Q: The target is a predicted transcriptional regulator from Eubacteriales, possibly a single domain of it, and the binder is an antibody Fv.

Target: MDLQTLLDSRKITKYHLSKISGVPKTTVMDICSGKSSLHKCSAKTVQQLARALDCTMEDIMELGGIPAKPVRKRFSC

Starting antibody: VH: EVQLVQSGAEVKKPGESLKISCKGSGYNSIYNVIGWVRQMPGKGLEWMGFIHLDDGFINYAPSFQGQVTISADKSISTAYLQWSSLKASDTAMYYCARGGTGFRGKNSGSWGQGTLVTVSS VL: DIQMTQSPSSLSASVGDRVTITCRASQSVGTFLAWYQQKPGKAPKLLIYAASYLDSGVPSRFSGSGSGTDFTLTISSLQPEDFATYYCQQYLNLVDTFGQGTKVEIK

This is the structural model for those sequences.
Amino acid sequence: MDLQTLLDSRKITKYHLSKISGVPKTTVMDICSGKSSLHKCSAKTVQQLARALDCTMEDIMELGGIPAKPVRKRFSC
Amino acid sequence: EVQLVQSGAEVKKPGESLKISCKGSGYNSIYNVIGWVRQMPGKGLEWMGFIHLDDGFINYAPSFQGQVTISADKSISTAYLQWSSLKASDTAMYYCARGGTGFRGKNSGSWGQGTLVTVSS
Amino acid sequence: DIQMTQSPSSLSASVGDRVTITCRASQSVGTFLAWYQQKPGKAPKLLIYAASYLDSGVPSRFSGSGSGTDFTLTISSLQPEDFATYYCQQYLNLVDTFGQGTKVEIK
Repeated sequence: MDLQTLLDSRKITKYHLSKISGVPKTTVMDICSGKSSLHKCSAKTVQQLARALDCTMEDIMELGGIPAKPVRKRFSC
Repeated sequence: EVQLVQSGAEVKKPGESLKISCKGSGYNSIYNVIGWVRQMPGKGLEWMGFIHLDDGFINYAPSFQGQVTISADKSISTAYLQWSSLKASDTAMYYCARGGTGFRGKNSGSWGQGTLVTVSS
Repeated sequence: DIQMTQSPSSLSASVGDRVTITCRASQSVGTFLAWYQQKPGKAPKLLIYAASYLDSGVPSRFSGSGSGTDFTLTISSLQPEDFATYYCQQYLNLVDTFGQGTKVEIK
């Protein structure tokens, strides 16, 4: 399961997640597209996502355990 | 705990307008998704669409697009379902439900009590 | 849209019976599948989410299994309070769909 799938099942947009988490929209979009890996995100970013999605930081890191789509060079959060 | 309280039953004639409500209590969060579900007499459940209470984002199921209006007033934590011109086929029970939470993509465990809408000539 | 087909549409059973209800999706929904119980005049009650996780307070005689397109709700030993209609729901995407329901009646 990836972050985008979780958002869709919760009926949350990337813009909404950015707003409620405080994580920059571009960071959320890059994670969902596979341009950025959750494993490379700061602890702060992981914590913000976890709180917004009502889950643990460990749960967020599990999303990053799914292989990223081989599309582009990845970016750090 | 989140509780959803819906407005009372309605008896209407075809062509009349109607707005029913779903008020959330037990929370004061900017993160709330409220979905609407129709159940026609003796029939199953039908997803109609959802709204974000905080920013007003709306998504309609295709068969309900243009048939109803979903709206909200976040100052009172209330979502609305509205018809400009009711039809007899709009006779149904209407439920609101809070969107899912938790990591596993948990679906909603919180539903309103339902609003029965009866449309007859 | 993803269509959900339940079977059977209805069944008759006795207290103590094992009851199995199936749900098939027209395309894969992963594990984004919920099961609900509804009694007449009442709102649906969530039983199972993510295909196999019991909601809080749901008796352990209820279990869910499956992934992708084929899902099963099992009641291991039917109790008097379990006579109701059961619905599956996929919630993979922004537009949910429900199965048509399975009515469980007393024999």

Where is the site?

A: It covers the loop around Lys11, the helices on either side, and a patch running from Arg51 to Leu63. All structures and binding changes here are a model's predictions, not observations. Antibody residues are marked heavy or light and numbered sequentially along each chain; unmarked residues are the target's.

Q: What does heavy p.His52Asn/p.Ile58Thr do?

A: Heavy His52, in CDR-H2, hydrogen-bonds to the Lys11 backbone and rests against His16, while heavy Ile58 has no steady contact. The mutant ranks far lower than the start. No reliable pose emerges, so neither mutation can be singled out.

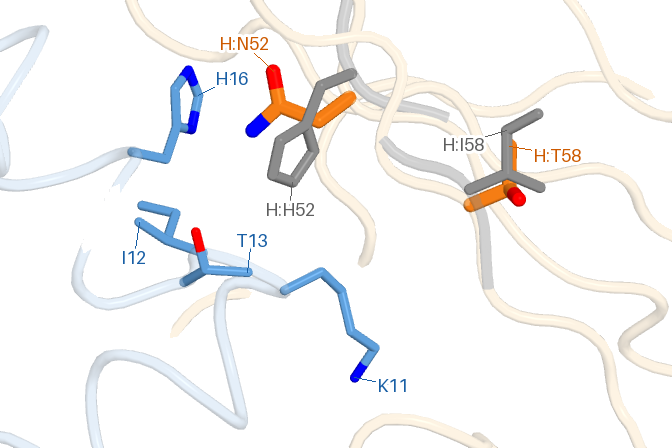
Heavy p.His52Asn/p.Ile58Thr is overlaid on the earlier pose near Lys11 and His16, with old side chains gray, new ones orange and target residues blue. In every panel, a dashed line is a polar contact in that particular model; the text follows the consensus of the predictions, so the two can differ.

Q: And heavy p.Tyr31Ile/p.Phe50Arg?

A: Heavy Tyr31, in CDR-H1, lies against Ile12, His16 and Ile20, and heavy Phe50 against Lys11. The pair is predicted to weaken binding greatly. The pose is uncertain, though an arginine beside Lys11 could bring like charges together.

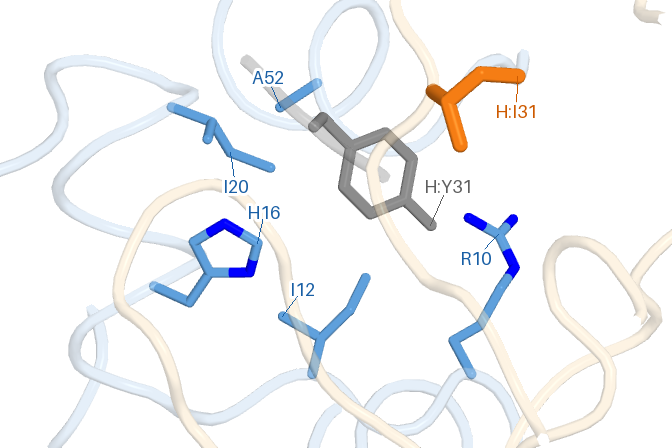
Heavy p.Tyr31Ile is overlaid on the earlier pose near Ile12, His16 and Ile20.

Q: What about heavy p.Asn28Thr with light p.Phe32Ala?

A: Heavy Asn28 has no steady partner; light Phe32, in CDR-L1, covers Met1, Thr5 and Ser9. The mutant ranks about level with the start. Light Ala32 loses those contacts, but the pose shifts: heavy Thr28 hydrogen-bonds to Asp54, and heavy Asp55 forms a salt bridge with Lys19. Gains and losses may cancel.

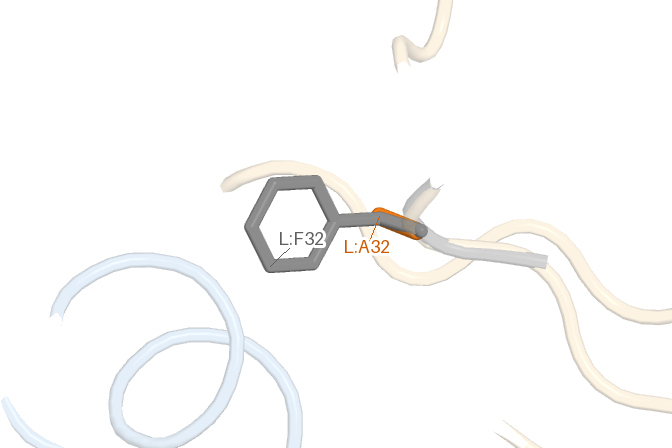
Light p.Phe32Ala is shown with the old binder overlaid on the new pose, and no target residue near enough to draw.

Q: How does heavy p.Tyr31Glu/p.Gly102Glu fare?

A: Heavy Tyr31 meets Ile12, His16 and Ile20, and the backbone of heavy Gly102, in CDR-H3, hydrogen-bonds to Arg10. The combination is computed to be unfavorable. In a shifted pose, heavy Glu31 finds no steady partner and heavy Glu102 only grazes Arg10. A charge probably suits the isoleucine patch poorly, though either mutation could be responsible.

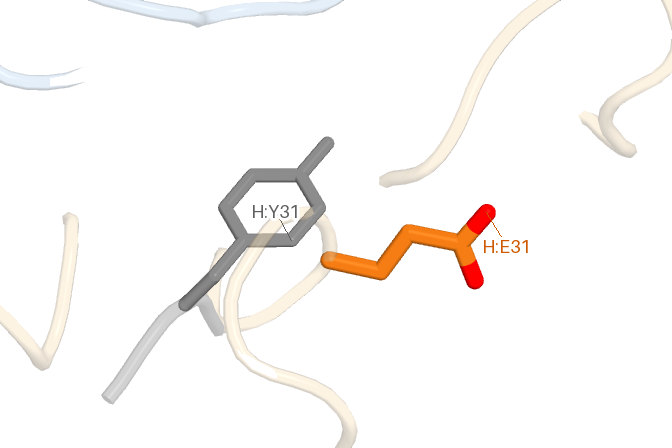
Heavy p.Tyr31Glu is shown with the old binder overlaid on the new pose, and no target residue near enough to draw.

Q: What happens with heavy p.Val33Trp?

A: Heavy Val33 sits against Lys11. Predicted binding is essentially unchanged. The tryptophan keeps that contact and hydrogen-bonds to the Arg10 backbone, but the pose moves, and accommodating the ring may offset the gain.

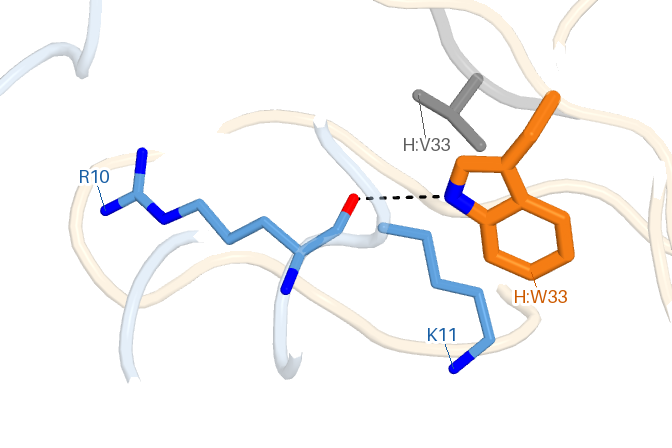
Heavy p.Val33Trp is shown with Arg10 and Lys11.

Q: And light p.Phe32Leu?

A: The phenylalanine touches Met1, Thr5 and Ser9. Replacing it is expected to help, and this mutant becomes the parent sequence, the best so far on which further mutations are made. Leucine keeps Met1 and Ser9. A smaller, flexible hydrophobe may fit more easily, but the contacts alone do not explain the gain.

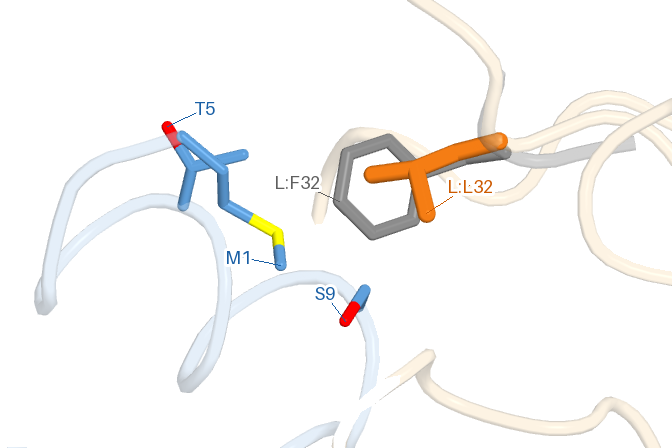
Light p.Phe32Leu is shown with Met1, Thr5 and Ser9.

Q: What does heavy p.Tyr31Phe/p.His52Asn do?

A: Heavy Tyr31 contacts Ile12, His16 and Ile20; heavy His52 touches His16 and bonds to the Lys11 backbone. The mutant is superior by the score, and both mutations are carried forward. Heavy Phe31 now meets Ile12 and Leu53, a nonpolar patch that may suit a ring without a hydroxyl. Heavy Asn52 preserves the Lys11 bond, so its earlier poor showing apparently depends on context. Heavy Phe103 gains a backbone hydrogen bond to Arg10, while heavy Asp54 loses its bond to His16.

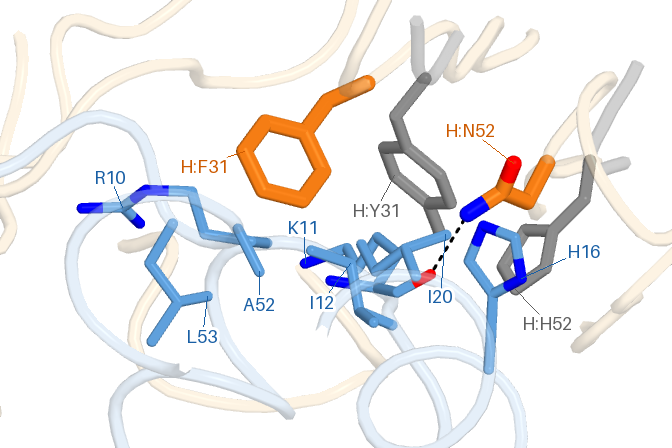
Heavy p.Tyr31Phe/p.His52Asn is shown with Lys11, Ile12, His16 and Leu53.

Q: What about heavy p.Gly105Leu?

A: This CDR-H3 glycine just brushes Arg10. The mutant ranks lower than the parent sequence. Leucine reaches Met1, Leu6 and Arg10, but heavy Phe103 loses its Arg10 bond and its contact with Leu63. The added side chain probably displaces the loop.

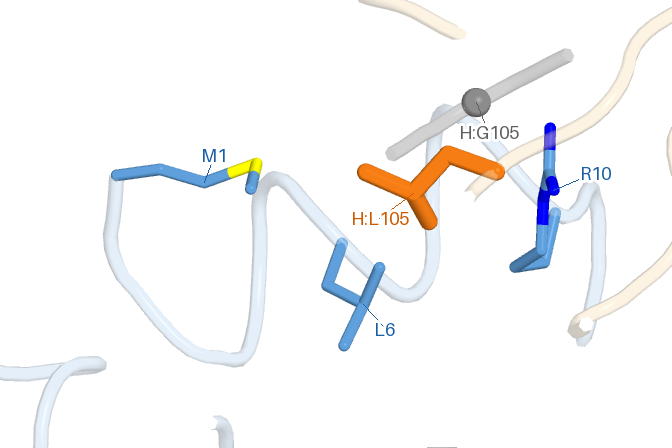
Heavy p.Gly105Leu is shown with Met1, Leu6 and Arg10.

Q: And light p.Leu92Thr?

A: Light Leu92, in CDR-L3, leans on Thr5. The mutation is computed to be roughly neutral and is not kept. Threonine only skims Thr5, Asp8 and Ser9, suggesting that the leucine's packing contributes little.

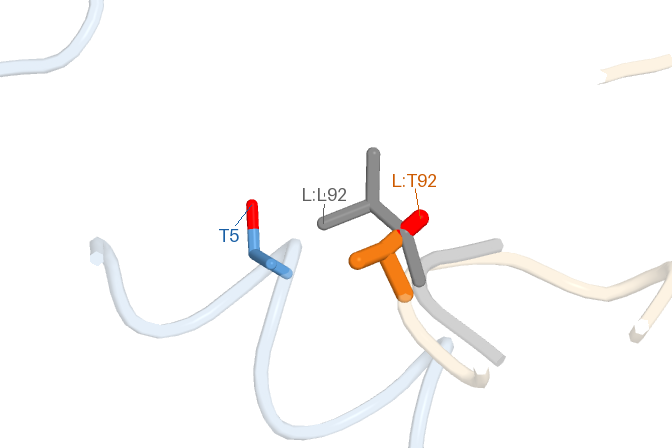
Light p.Leu92Thr is shown with Thr5.

Q: How does heavy p.Asp55Asn with light p.Leu32His fare?

A: Heavy Asp55 rests on His16, and light Leu32 now only grazes Met1 and Ser9. Together the mutations are expected to hurt badly. There is no dependable pose to show whether the lost charge or the polar ring matters more.

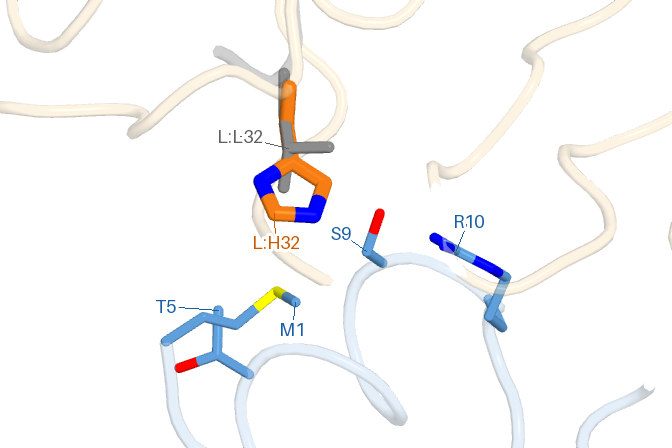
Light p.Leu32His is shown with Met1, Thr5, Ser9 and Arg10.

Q: What happens with light p.Leu32Tyr/p.Leu94Asp?

A: Light Leu32 brushes Met1 and Ser9, while light Leu94 lies against Asp8 and Lys11. This mutant is far inferior by the score. Its pose is unresolved, but aspartate would replace nonpolar packing with a charge that Asp8 might repel. The tyrosine may also contribute.

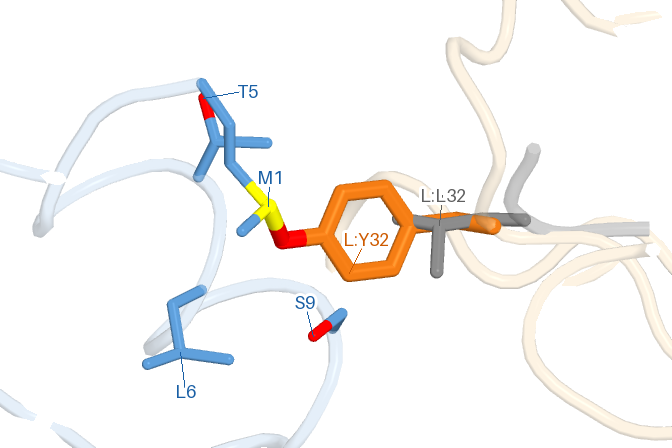
Light p.Leu32Tyr is shown with Met1, Thr5, Leu6 and Ser9.

Q: What about heavy p.Phe31Ile with light p.Leu92Val?

A: Heavy Phe31 contacts Ile12 and Leu53, and light Leu92 contacts Thr5. The pair is predicted to strengthen binding, and both enter the parent sequence. Heavy Ile31 keeps the same partners, while light Val92 skims Thr5, Asp8 and Ser9. Compact branched side chains may fit better, though the credit cannot be divided. Isoleucine's showing here also points toward heavy Arg50 as the trouble in their earlier pairing.

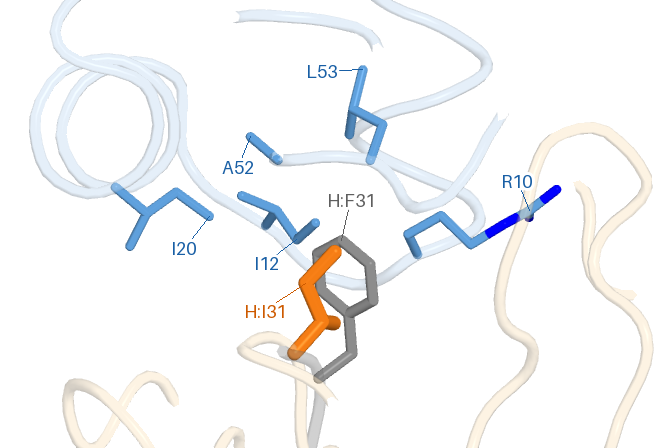
Heavy p.Phe31Ile is shown with Ile12, Ile20, Ala52 and Leu53.

Q: What does heavy p.Gly105Leu do in this parent sequence?

A: The glycine still makes only glancing contact with Arg10. The mutation is computed to be strongly unfavorable. Leucine meets Leu6, Ser9 and Arg10, but heavy Phe103 again loses its Arg10 bond, and heavy Ile31 leaves Ile12 and Leu53. Bulk here seems to unseat other parts of the interface.

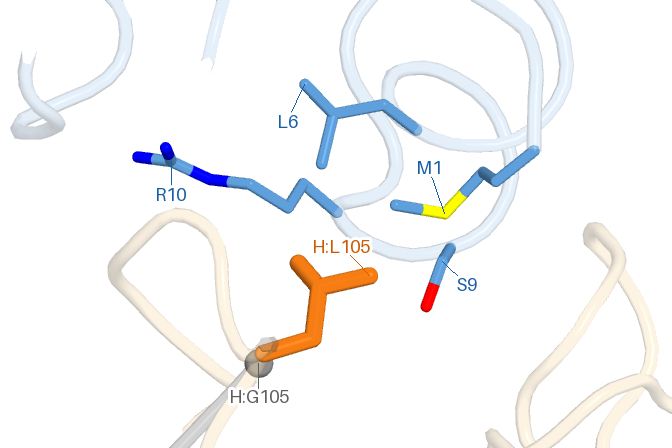
Heavy p.Gly105Leu is shown with Met1, Leu6, Ser9 and Arg10.

Q: And heavy p.Gly105Asn?

A: It replaces the same glycine at the edge of Arg10, and is expected to hurt. Asparagine hydrogen-bonds to Ser9, yet heavy Phe103 loses its Arg10 bond and heavy Ile31 loses Leu53. With polar and nonpolar replacements both ranking lower, the loop probably needs glycine's small size or backbone freedom.

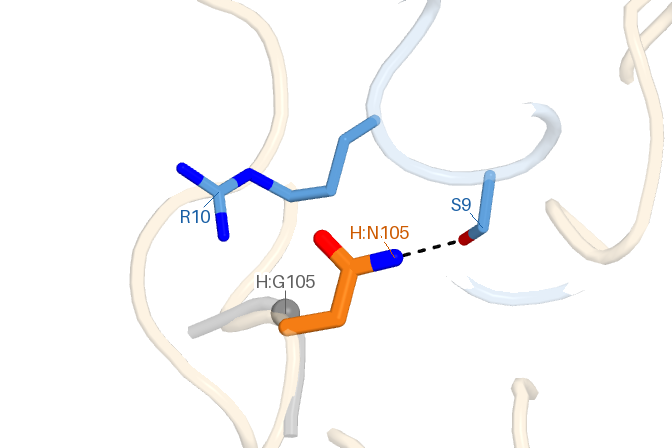
Heavy p.Gly105Asn is shown with Ser9 and Arg10.

Q: How does heavy p.Asn52Val/p.Gly100Asp fare?

A: Heavy Asn52 bonds to the Lys11 backbone, and heavy Gly100 lightly touches Arg10. The mutant ranks far below the parent sequence. Valine's side chain cannot make that hydrogen bond. Heavy Asp100 gains a backbone bond to Arg10, but heavy Ile31 moves from Leu53 toward His16 and Ile20, and light Tyr91 loses a backbone bond to Ser9. Either mutation may drive the rearrangement.

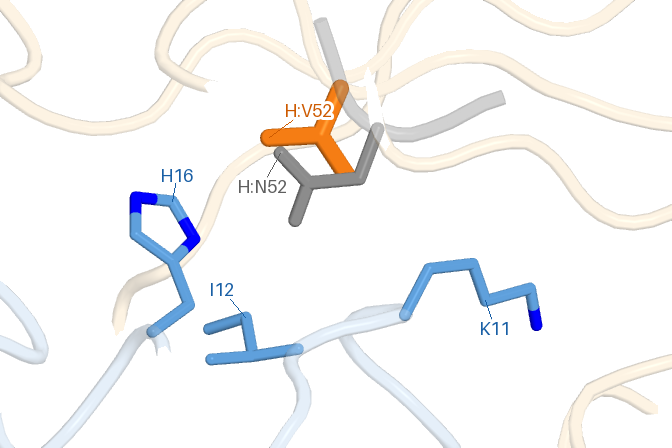
Heavy p.Asn52Val is shown with Lys11, Ile12 and His16.

Q: What about heavy p.Val33Phe/p.Phe57Leu?

A: Heavy Val33 and heavy Phe57 both touch Lys11, and the latter also covers Thr13. A large weakening of binding is predicted. Heavy Phe33 contacts Arg10 and Lys11, while heavy Leu57 retains only Thr13. The backbone bonds from heavy Phe103 and light Tyr91 disappear, as does the heavy Ile31 contact with Leu53. Since tryptophan at heavy 33 is tolerated in the starting design, bulk alone is an incomplete explanation; losing the ring at heavy 57 may matter.

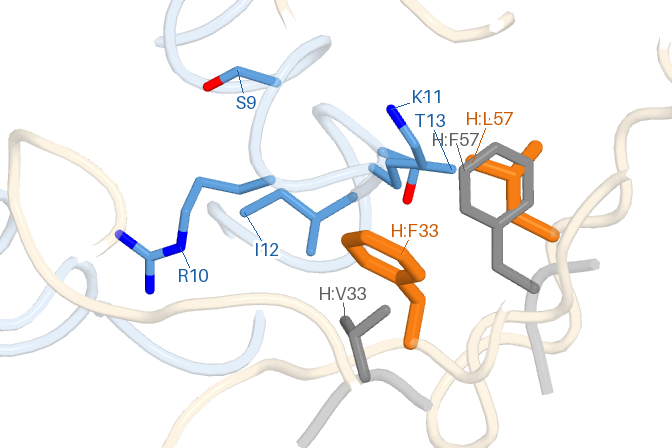
Heavy p.Val33Phe/p.Phe57Leu is shown with Arg10, Lys11 and Thr13.

Q: Which design is best overall?

A: The one with heavy p.Tyr31Ile/p.His52Asn and light p.Phe32Leu/p.Leu92Val. It ranks far higher than the start, and its interface is predicted with confidence.

Final antibody: VH: EVQLVQSGAEVKKPGESLKISCKGSGYNSIINVIGWVRQMPGKGLEWMGFINLDDGFINYAPSFQGQVTISADKSISTAYLQWSSLKASDTAMYYCARGGTGFRGKNSGSWGQGTLVTVSS VL: DIQMTQSPSSLSASVGDRVTITCRASQSVGTLLAWYQQKPGKAPKLLIYAASYLDSGVPSRFSGSGSGTDFTLTISSLQPEDFATYYCQQYVNLVDTFGQGTKVEIK

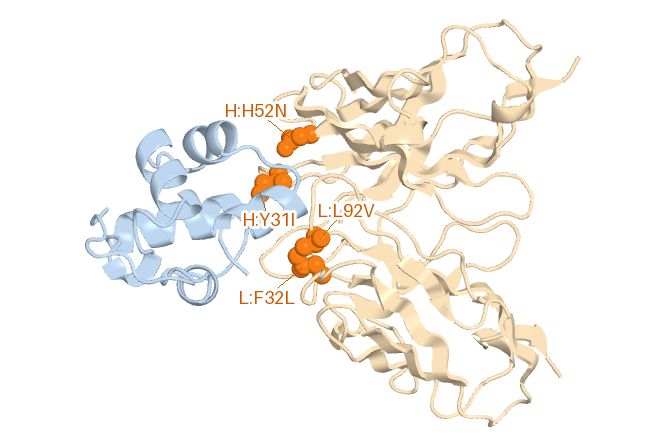
The final complex has the target in pale blue and the binder in pale orange, with side chains that differ from the start as orange spheres.

Q: What does this target want from a binder?

A: The predictions favor enclosing Lys11. Heavy Val33, heavy Phe50, heavy Phe57 and light Leu94 supply nonpolar packing, light Asp96 supplies a salt bridge, and heavy Asn52 and the light Asn93 backbone supply hydrogen bonds. Beside it, the backbones of heavy Gly102 and heavy Phe103 hold Arg10, and that of light Tyr91 holds Ser9.

Hydrophobic side chains are favored on the flanks: heavy Ile30 on Ile20 and Ala52, heavy Ile31 on Ile12 and Leu53, and heavy Phe103 on Met1, Cys55, Asp59 and Leu63. Modest aliphatic residues suit light 32 and light 92.

The clearest thing to avoid is replacing heavy Gly105. On the evidence of paired mutations, the predictions also disfavor charges at heavy 31, heavy 50 or light 94, polar rings at light 32, and losing the hydrogen bond at heavy 52. A new contact appears to be worth little when it displaces those already holding the Arg10 and Lys11 loop.